# Side-chain changes in a minibinder against a bacterial MarR-type protein

The target was a bacterial HTH marR-type domain-containing protein.

Target sequence: MTSEERLQKQKELIESLGRYYDKQGFQPIAGRLLGMLIVMDKEMFTFDEIVEELKISKSSASNAIKTLELMHAIEYKTLPGDRKRYFKLKTHDKFALVDDHKYKLQVTLDFLMKVIELKANKNTENAIFLDNMINMLDFFIEKFDDLKKEYLTQNKKEIF

Starting binder: GDSLEDFLDKLDSFEDRFDDALAKEQDPDDLFDGFMDIFEDLFDEFREFMRKNKFDDSDFNIFLFLMLEFFDNFFDKLMFKFIDKLRNQ

Here is the predicted structure of the unmutated complex.
């Protein structure tokens, strides 16, 4: 695959992600920005570069950046002799965002376990519903870990 | 390409299955048993998709991200159903 073919595939992936978010009624521009930072070889972008690359308004870019910063998904850096802010994923690890989402699921799981623990009657319909949610979250976290491990094994990547 | 569009179409199909189950089943144990079956099918489809396609890290990361976002949206629907159930009691 040539460098040009790879870049075009990456851009198609970003746009497909944006369309998927739009169908779900979620913030499609924040999803596209996050996808861009995950998918592209270039690891950080200025505000103007984000506007140009995603072909969005400045207000839309500003809102997407603010949303992702509040979620702790992205951060900015300044470079010596340059006044511009360069936006990047909060960590340099390509799986950092995925691991952050898994951590949020774990936090939710821990919260629901505390809720169940404090209920006087754990056999009510509501308590049973919450217990099933706990089991489902635990299952999803485990399967997510399994998929990541299988990928790394198939592609002969080592984690030390 | 077409493989990404196919994956996104599959996610929409699984979402329809979840929505159907959520609308029909009232008993929490039966409801979540149905969800777990649907999740097993989803993970099996993704595993097969991964096996057929040699993804680089960025492609695979985006597919995992899509699965997380799919689950987050589904989880929001469950929370709305739970809250609505409390209001009708």
């Amino acid at each position: 695959m040539t460098s040009e073919e790879r870049l075009q595939k990456q851009k198609e992936l970003i746009e497909s992600l944006g369309r998927y978010y739009d169908k779900q009624g979620f913030q499609p521009i924040a999803g596209r920005l996050l996808g861009m930072l995950i998918v592209m070889d270039k690891e950080m972008f200025t505000f103007d570069e984000i506007v140009e690359e995603l072909k969005i308004s400045k207000s839309s870019a500003s809102n997407a950046i603010k949303t992702l910063e509040l979620m702790h998904a992205i951060e900015y850096k300044t470079l010596p002799g340059d006044r511009k802010r360069y936006f990047k994923l909060k960590t340099h690890d390509k799986f950092a965002l995925v691991d952050d989402h898994k951590y949020k699921l774990q936090v939710t799981l821990d919260f629901l376990m505390k809720v169940i623990e404090l209920k006087a009657n754990k056999n009510t319909e509501n308590a049973i519903f919450l217990d099933n949610m706990i089991n489902m979250l635990d299952f999803f976290i485990e399967k997510f870990d399994d998929l990541k491990k299988e990928y790394l094994t198939q592609n002969k990547k080592e984690i030390f | 390409g077409d493989s990404l569009e196919d994956f996104l179409d599959k996610l929409d199909s699984f979402e329809d299955r979840f929505d159907d189950a959520l609308a029909k089943e009232q008993d929490p144990d039966d409801l979540f048993d149905g969800f777990m079956d649907i999740f097993e099918d989803l993970f099996d489809e993704f595993r097969e998709f991964m096996r057929k396609n040699k993804f680089d890290d960025s492609d695979f990361n985006i597919f995992l991200f899509l699965m997380l976002e799919f689950f987050d949206n589904f989880f929001d629907k469950l929370m709305f159903k739970f809250i609505d159930k409390l209001r009708n009691q």

All structures and binding outcomes here were computed rather than measured.

## Helix 2 and the middle of helix 3

The first candidate made the change P28->Q in binder helix 2, where proline had packed against target E125, I128 and F129. This variant was predicted to bind better than the starting design and became the current lead. Glutamine still lay against I128 and F129, and added hydrogen bonds to target N132 and the backbone of E125 and F129. Its amide probably helped by satisfying polar groups that a proline ring cannot.

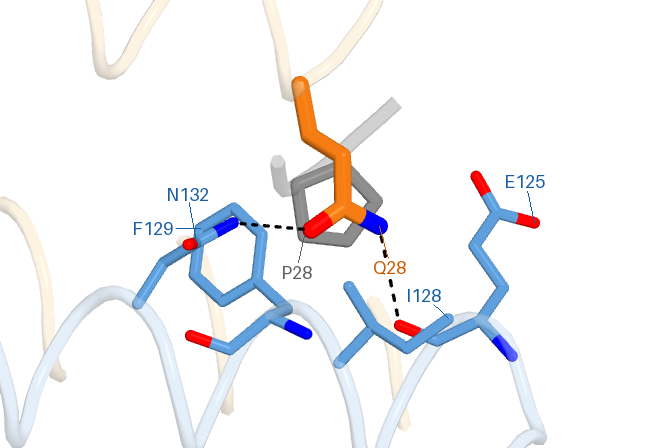
P28->Q beside target E125, I128, F129 and N132, with the old side chain gray, the new one orange and target residues blue. Each close-up shows one of several predicted models, with close polar atoms joined by dashes; some don't hold up in repeat predictions, and the text doesn't count them.

The next candidate combined R47->F and R51->K in helix 2 with N73->H in helix 3. R47 had touched target L147 and formed a salt bridge with E150, R51 had no steady partner, and N73 had hydrogen-bonded to target Q24. Predicted binding was diminished relative to the current lead. F47 lay against target D146, L147 and E150 without the salt bridge, K51 grazed the surface, and H73 kept the Q24 bond. No single change could be blamed.

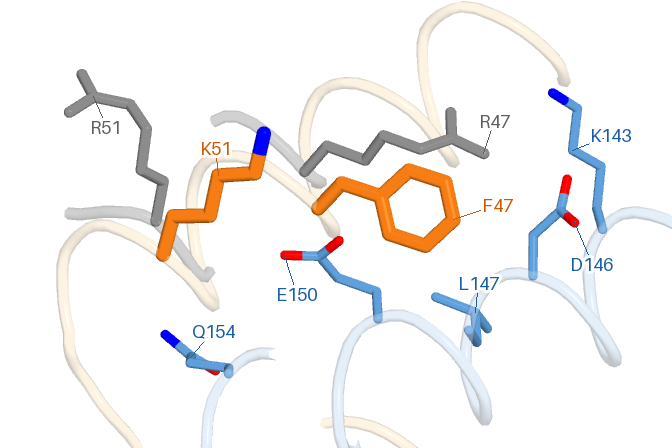
R47->F and R51->K near target D146, L147, E150 and Q154.

R47->F was then paired with D56->S, in the loop before helix 3, and E69->Q, within that helix. Binder D56 had made a backbone hydrogen bond to target Y151, while E69 had only brushed target M71 and H101. The computed effect was favorable, and all three changes entered the current lead. F47 again covered L147 and its neighbors, and S56 scarcely reached Y151. Q69 hydrogen-bonded to target Y21 and rested against Y21 and F26. A neutral amide may suit that aromatic patch, although its contribution was not isolated.

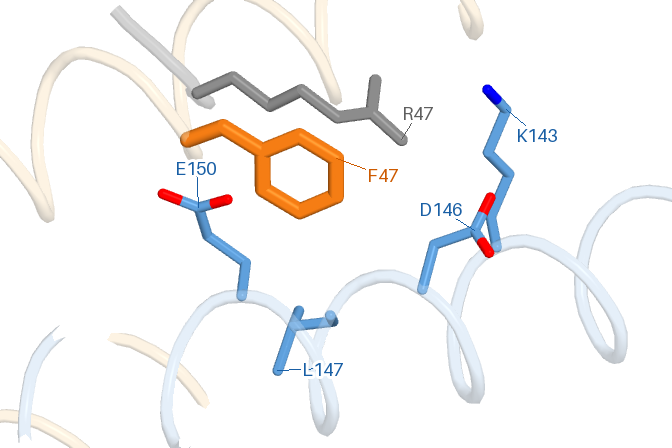
R47->F beside target K143, D146, L147 and E150.

Another candidate carried M36->K in helix 2 with Q69->E and M79->V in helix 3. M36 had packed against target M136 and F139, Q69 against Y21 and F26, and M79 against F129. Modelled binding came out weaker than for the current lead. K36 retained only F139, V79 lost steady contact, and E69 kept the Y21 bond. Reduced nonpolar packing and new charges beside aromatic rings were both plausible costs.

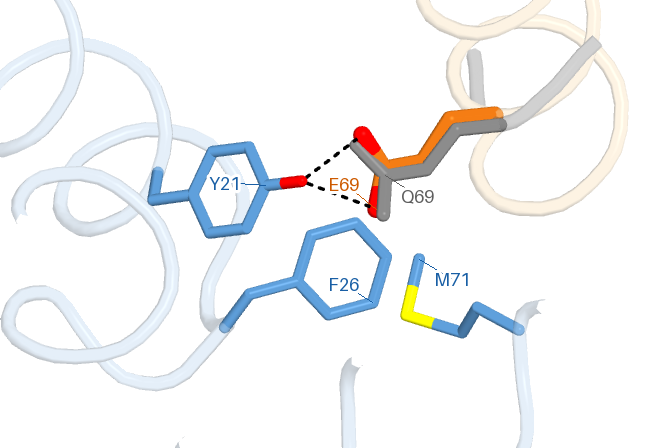
Q69->E beside target Y21, F26 and M71.

## The loop before helix 3 and its flanking helices

F55->L altered a binder loop residue that had only skimmed target Y151 and N155. Predicted binding was essentially unaltered, and the current lead was kept. Leucine also just reached Y151, suggesting that the ring had contributed little.

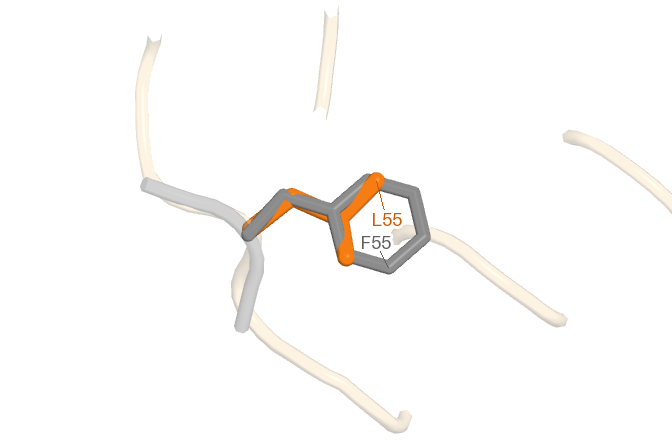
F55->L, with no target residue close enough to be drawn.

N61->V replaced an asparagine in binder helix 3 that had rested against target L97. Carrying it, the binder was impaired in predicted binding. Valine contacted target H92 and K94 instead, and binder D57 and F60 also gained contacts with K94. Moving from helical L97 toward this polar loop was apparently a poor exchange for a nonpolar, branched side chain.

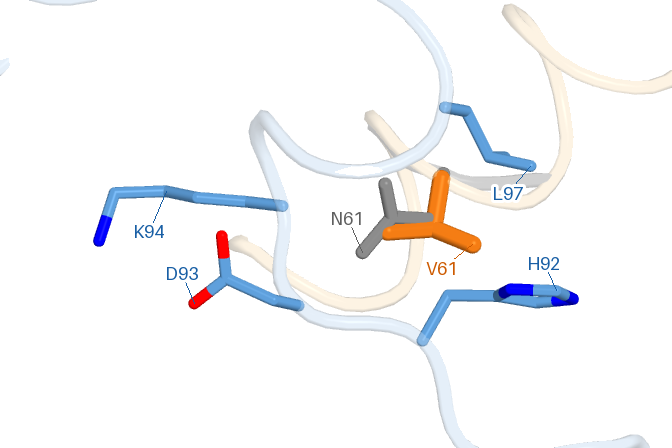
N61->V among target H92, D93, K94 and L97.

F43->Q changed a helix 2 residue that had nestled among target F139, F140, K143 and F144. This variant was predicted to bind far worse than the current lead. Glutamine touched only K143 and hydrogen-bonded to its backbone, while binder F46 lost target L147. The new bond evidently could not replace a large nonpolar ring within an aromatic cluster.

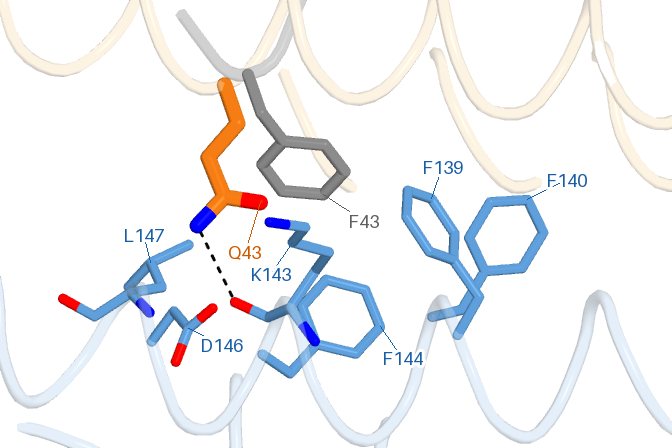
F43->Q beside target F139, F140, K143 and F144.

D29->N removed the charge from a helix 2 residue hydrogen-bonded to target N132. Computed binding was largely unaffected, and the change was not retained. Asparagine made the same bond, so the negative charge appeared dispensable.

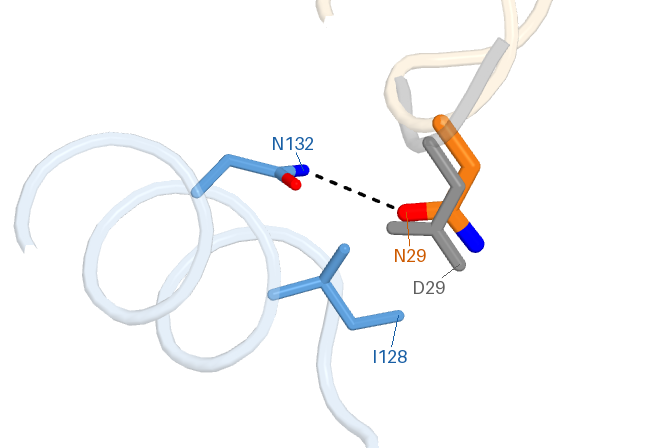
D29->N near target I128 and N132.

## Helix 1 and the hydrophobic faces of helices 2 and 3

The next candidate combined D12->R, F46->L and D72->E, in helices 1, 2 and 3 respectively. D12 had lightly touched target Y20 and K23, F46 had packed against L147, and D72 had grazed H101. The predicted effect was strongly unfavorable. R12 hydrogen-bonded to target S16 and lay against Y20, but L46 lost steady contact and E72 remained marginal. The uncovered L147 contact or a positive charge near K23 may have outweighed the gains.

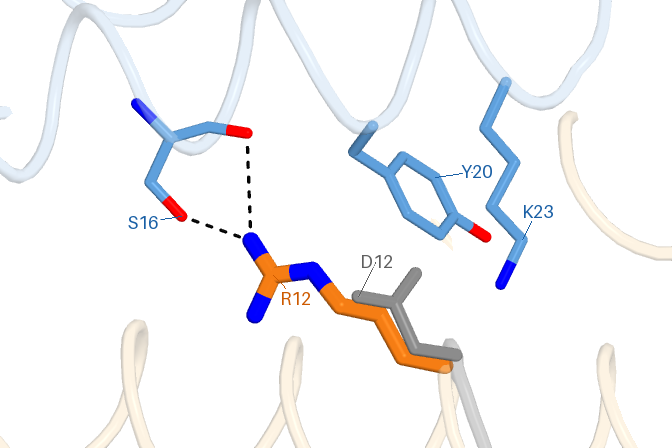
D12->R near target S16, Y20 and K23.

E5->R in helix 1 was tested with L64->R and K85->A in helix 3. E5 had touched target L13, L64 had packed against L97 and V98, and K85 had formed a salt bridge with E125. Modelled binding came out far weaker than for the current lead. R5 and A85 had no steady partners, and R64 kept only V98. Placing a charge on a hydrophobic patch was a likely penalty, though inseparable from the other losses.

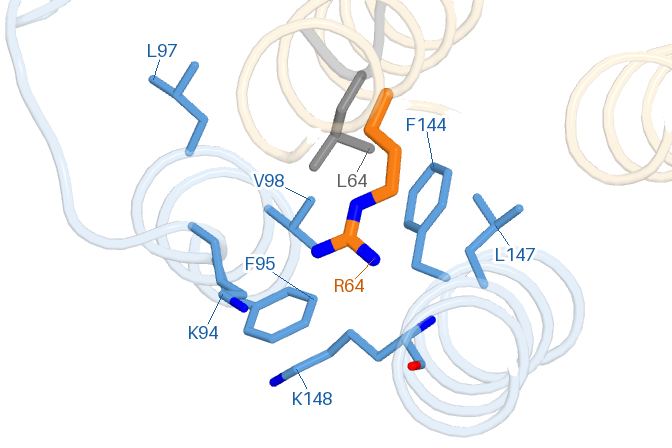
L64->R near target F95, L97, V98 and F144.

Q69->N shortened the helix 3 side chain that had hydrogen-bonded to target Y21 and packed against Y21 and F26. Following this change, predicted binding was reduced. Asparagine preserved the bond but lost the packing, and binder N73 also lost F26. Glutamine's extra methylene probably let it lie along the rings while making the bond.

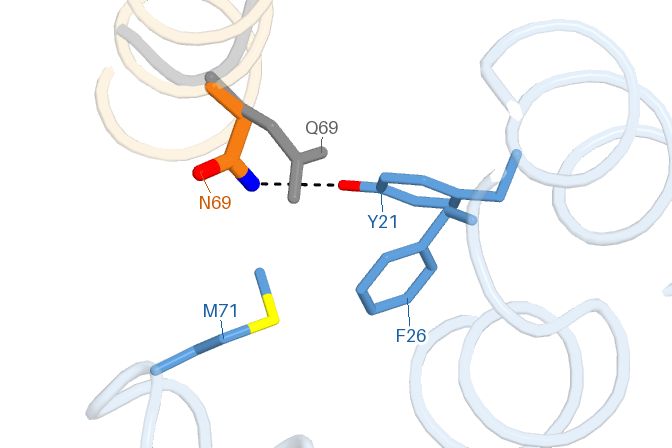
Q69->N beside target Y21, F26 and M71.

M36->K returned, now with N61->I and F82->I in helix 3. The old residues had contacted target M136 and F139, L97, and N126 and F129, respectively. This binder was impaired in predicted binding relative to the current lead. K36 kept its predecessor's partners and added target N135, while I82 lost N126. I61 shifted to target H92 and K94 as valine had, consistent with a poor fit for branched side chains there, although the causes were not separated.

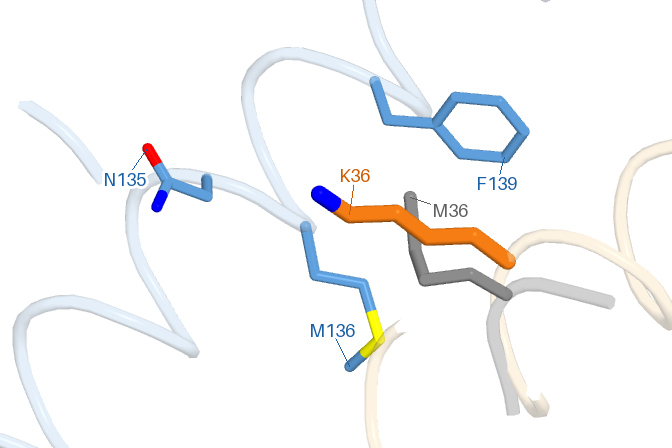
M36->K beside target N135, M136 and F139.

The following candidate carried D12->E, M36->L and, in helix 3, L86->M. D12 had sat at the fringe of target Y20 and K23, M36 had covered M136 and F139, and L86 had hardly reached N126. The variant was predicted to bind better, and it became the current lead with all three changes. E12 packed against Y20 and formed a salt bridge with K23, L36 preserved the nonpolar contacts, and M86 settled against N126. Longer reach at positions 12 and 86 plausibly helped, but neither was tested alone.

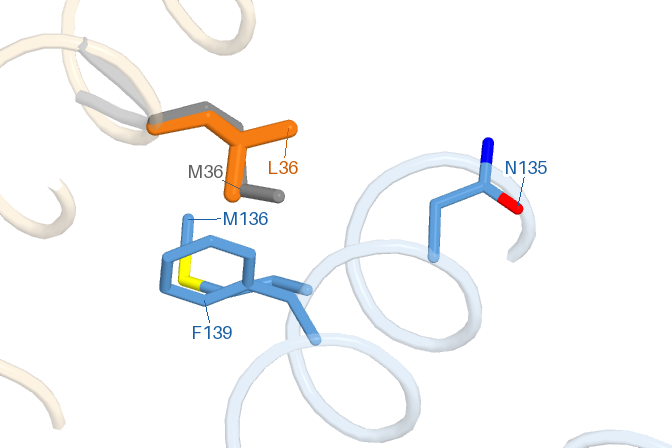
M36->L beside target N135, M136 and F139.

## Binder position 73 and other sites along the interface

N73->H was combined with F75->M and L78->M, all in helix 3. N73 had hydrogen-bonded to target Q24 and touched F26, F75 had spanned M133, M136, L137 and F140, and L78 had rested on F129. Predicted binding was sharply diminished. H73 bonded to Q24 but lost F26, M75 retained only F140, and M78 moved to M133 and M136. Losing the broad ring at position 75 was one likely cost.

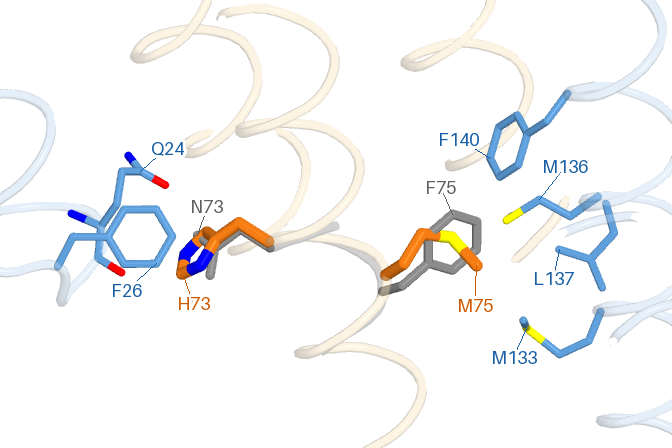
F75->M and N73->H with target Q24, F26, M133, M136, L137 and F140.

Another candidate joined Q26->N, in a binder loop, with N61->V and N73->H. Q26 had no steady partner, N61 had touched target L97, and N73 had engaged Q24 and F26. The computed effect was strongly unfavorable. N26 stayed out of contact, H73 kept both partners, and V61 again turned to target H92 and K94. Binder F39 and F43 lost target F139. Valine's earlier penalty probably explained part of the decline.

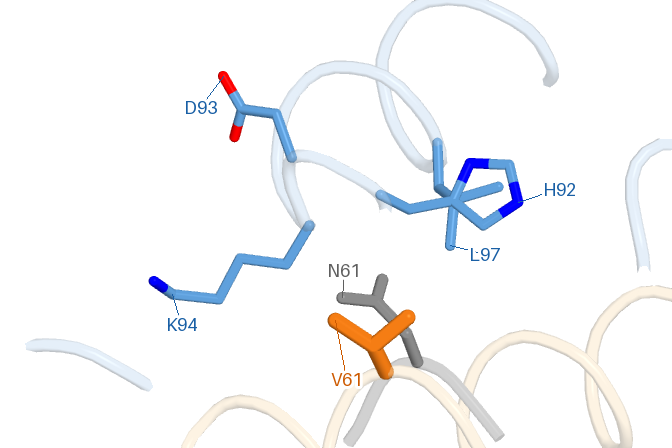
N61->V near target H92, D93, K94 and L97.

S3->A in helix 1 and E40->D in helix 2 were also tested with N73->H. S3 had no steady contact, E40 had touched target F139 and formed a salt bridge with K143, and N73 had met Q24 and F26. Modelled binding came out far weaker than for the current lead. A3 remained free, and D40 and H73 kept the old partners, so these contacts did not explain the result. Elsewhere, binder F43, M50 and F71 lost target F140, Y151 and F144, respectively.

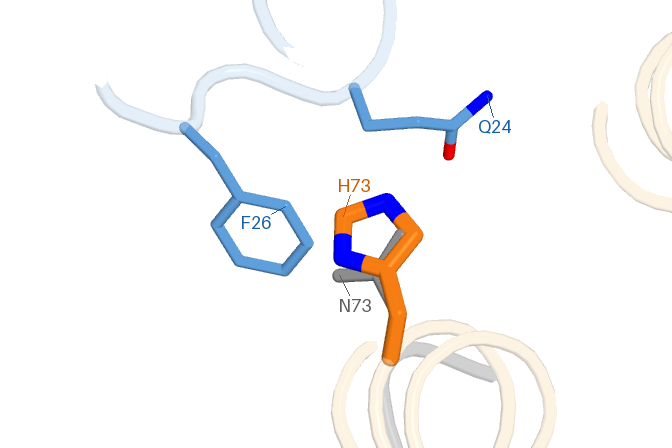
N73->H beside target Q24 and F26.

## The complete interface

The best design carried D12->E, P28->Q, M36->L, R47->F, D56->S, E69->Q and L86->M. It was predicted to bind far better than the start, with a confidently modelled interface.

Final binder: GDSLEDFLDKLESFEDRFDDALAKEQDQDDLFDGFLDIFEDLFDEFFEFMRKNKFSDSDFNIFLFLMLQFFDNFFDKLMFKFIDKMRNQ

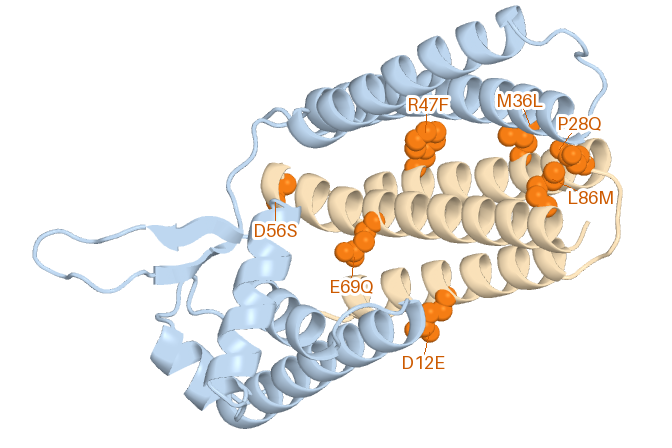
The final complex, with the target pale blue, the binder pale orange and side chains differing from the start as orange spheres.

The predictions favored large nonpolar side chains along the target helix running from F129 to Y151. Binder F43 had the clearest individual support, with F32, L36, F39, F46, F47, F60, F75 and F82 completing that surface and L64 covering target L97 and V98.

Around this core, they favored polar side chains long enough both to pack and to bond: glutamine at 28 against target E125 and F129, glutamine at 69 against Y21 and F26, and, less certainly, glutamate at 12 against Y20 and K23. Position 29 accepted aspartate or asparagine, and position 55 phenylalanine or leucine.

The predictions disfavored glutamine at 43, valine at 61 and asparagine at 69, each tested alone. Lysine at 36, isoleucine at 61, arginine at 64, histidine at 73 and smaller side chains at 46, 75 or 82 appeared only in combinations predicted to bind worse, making them tentative choices to avoid.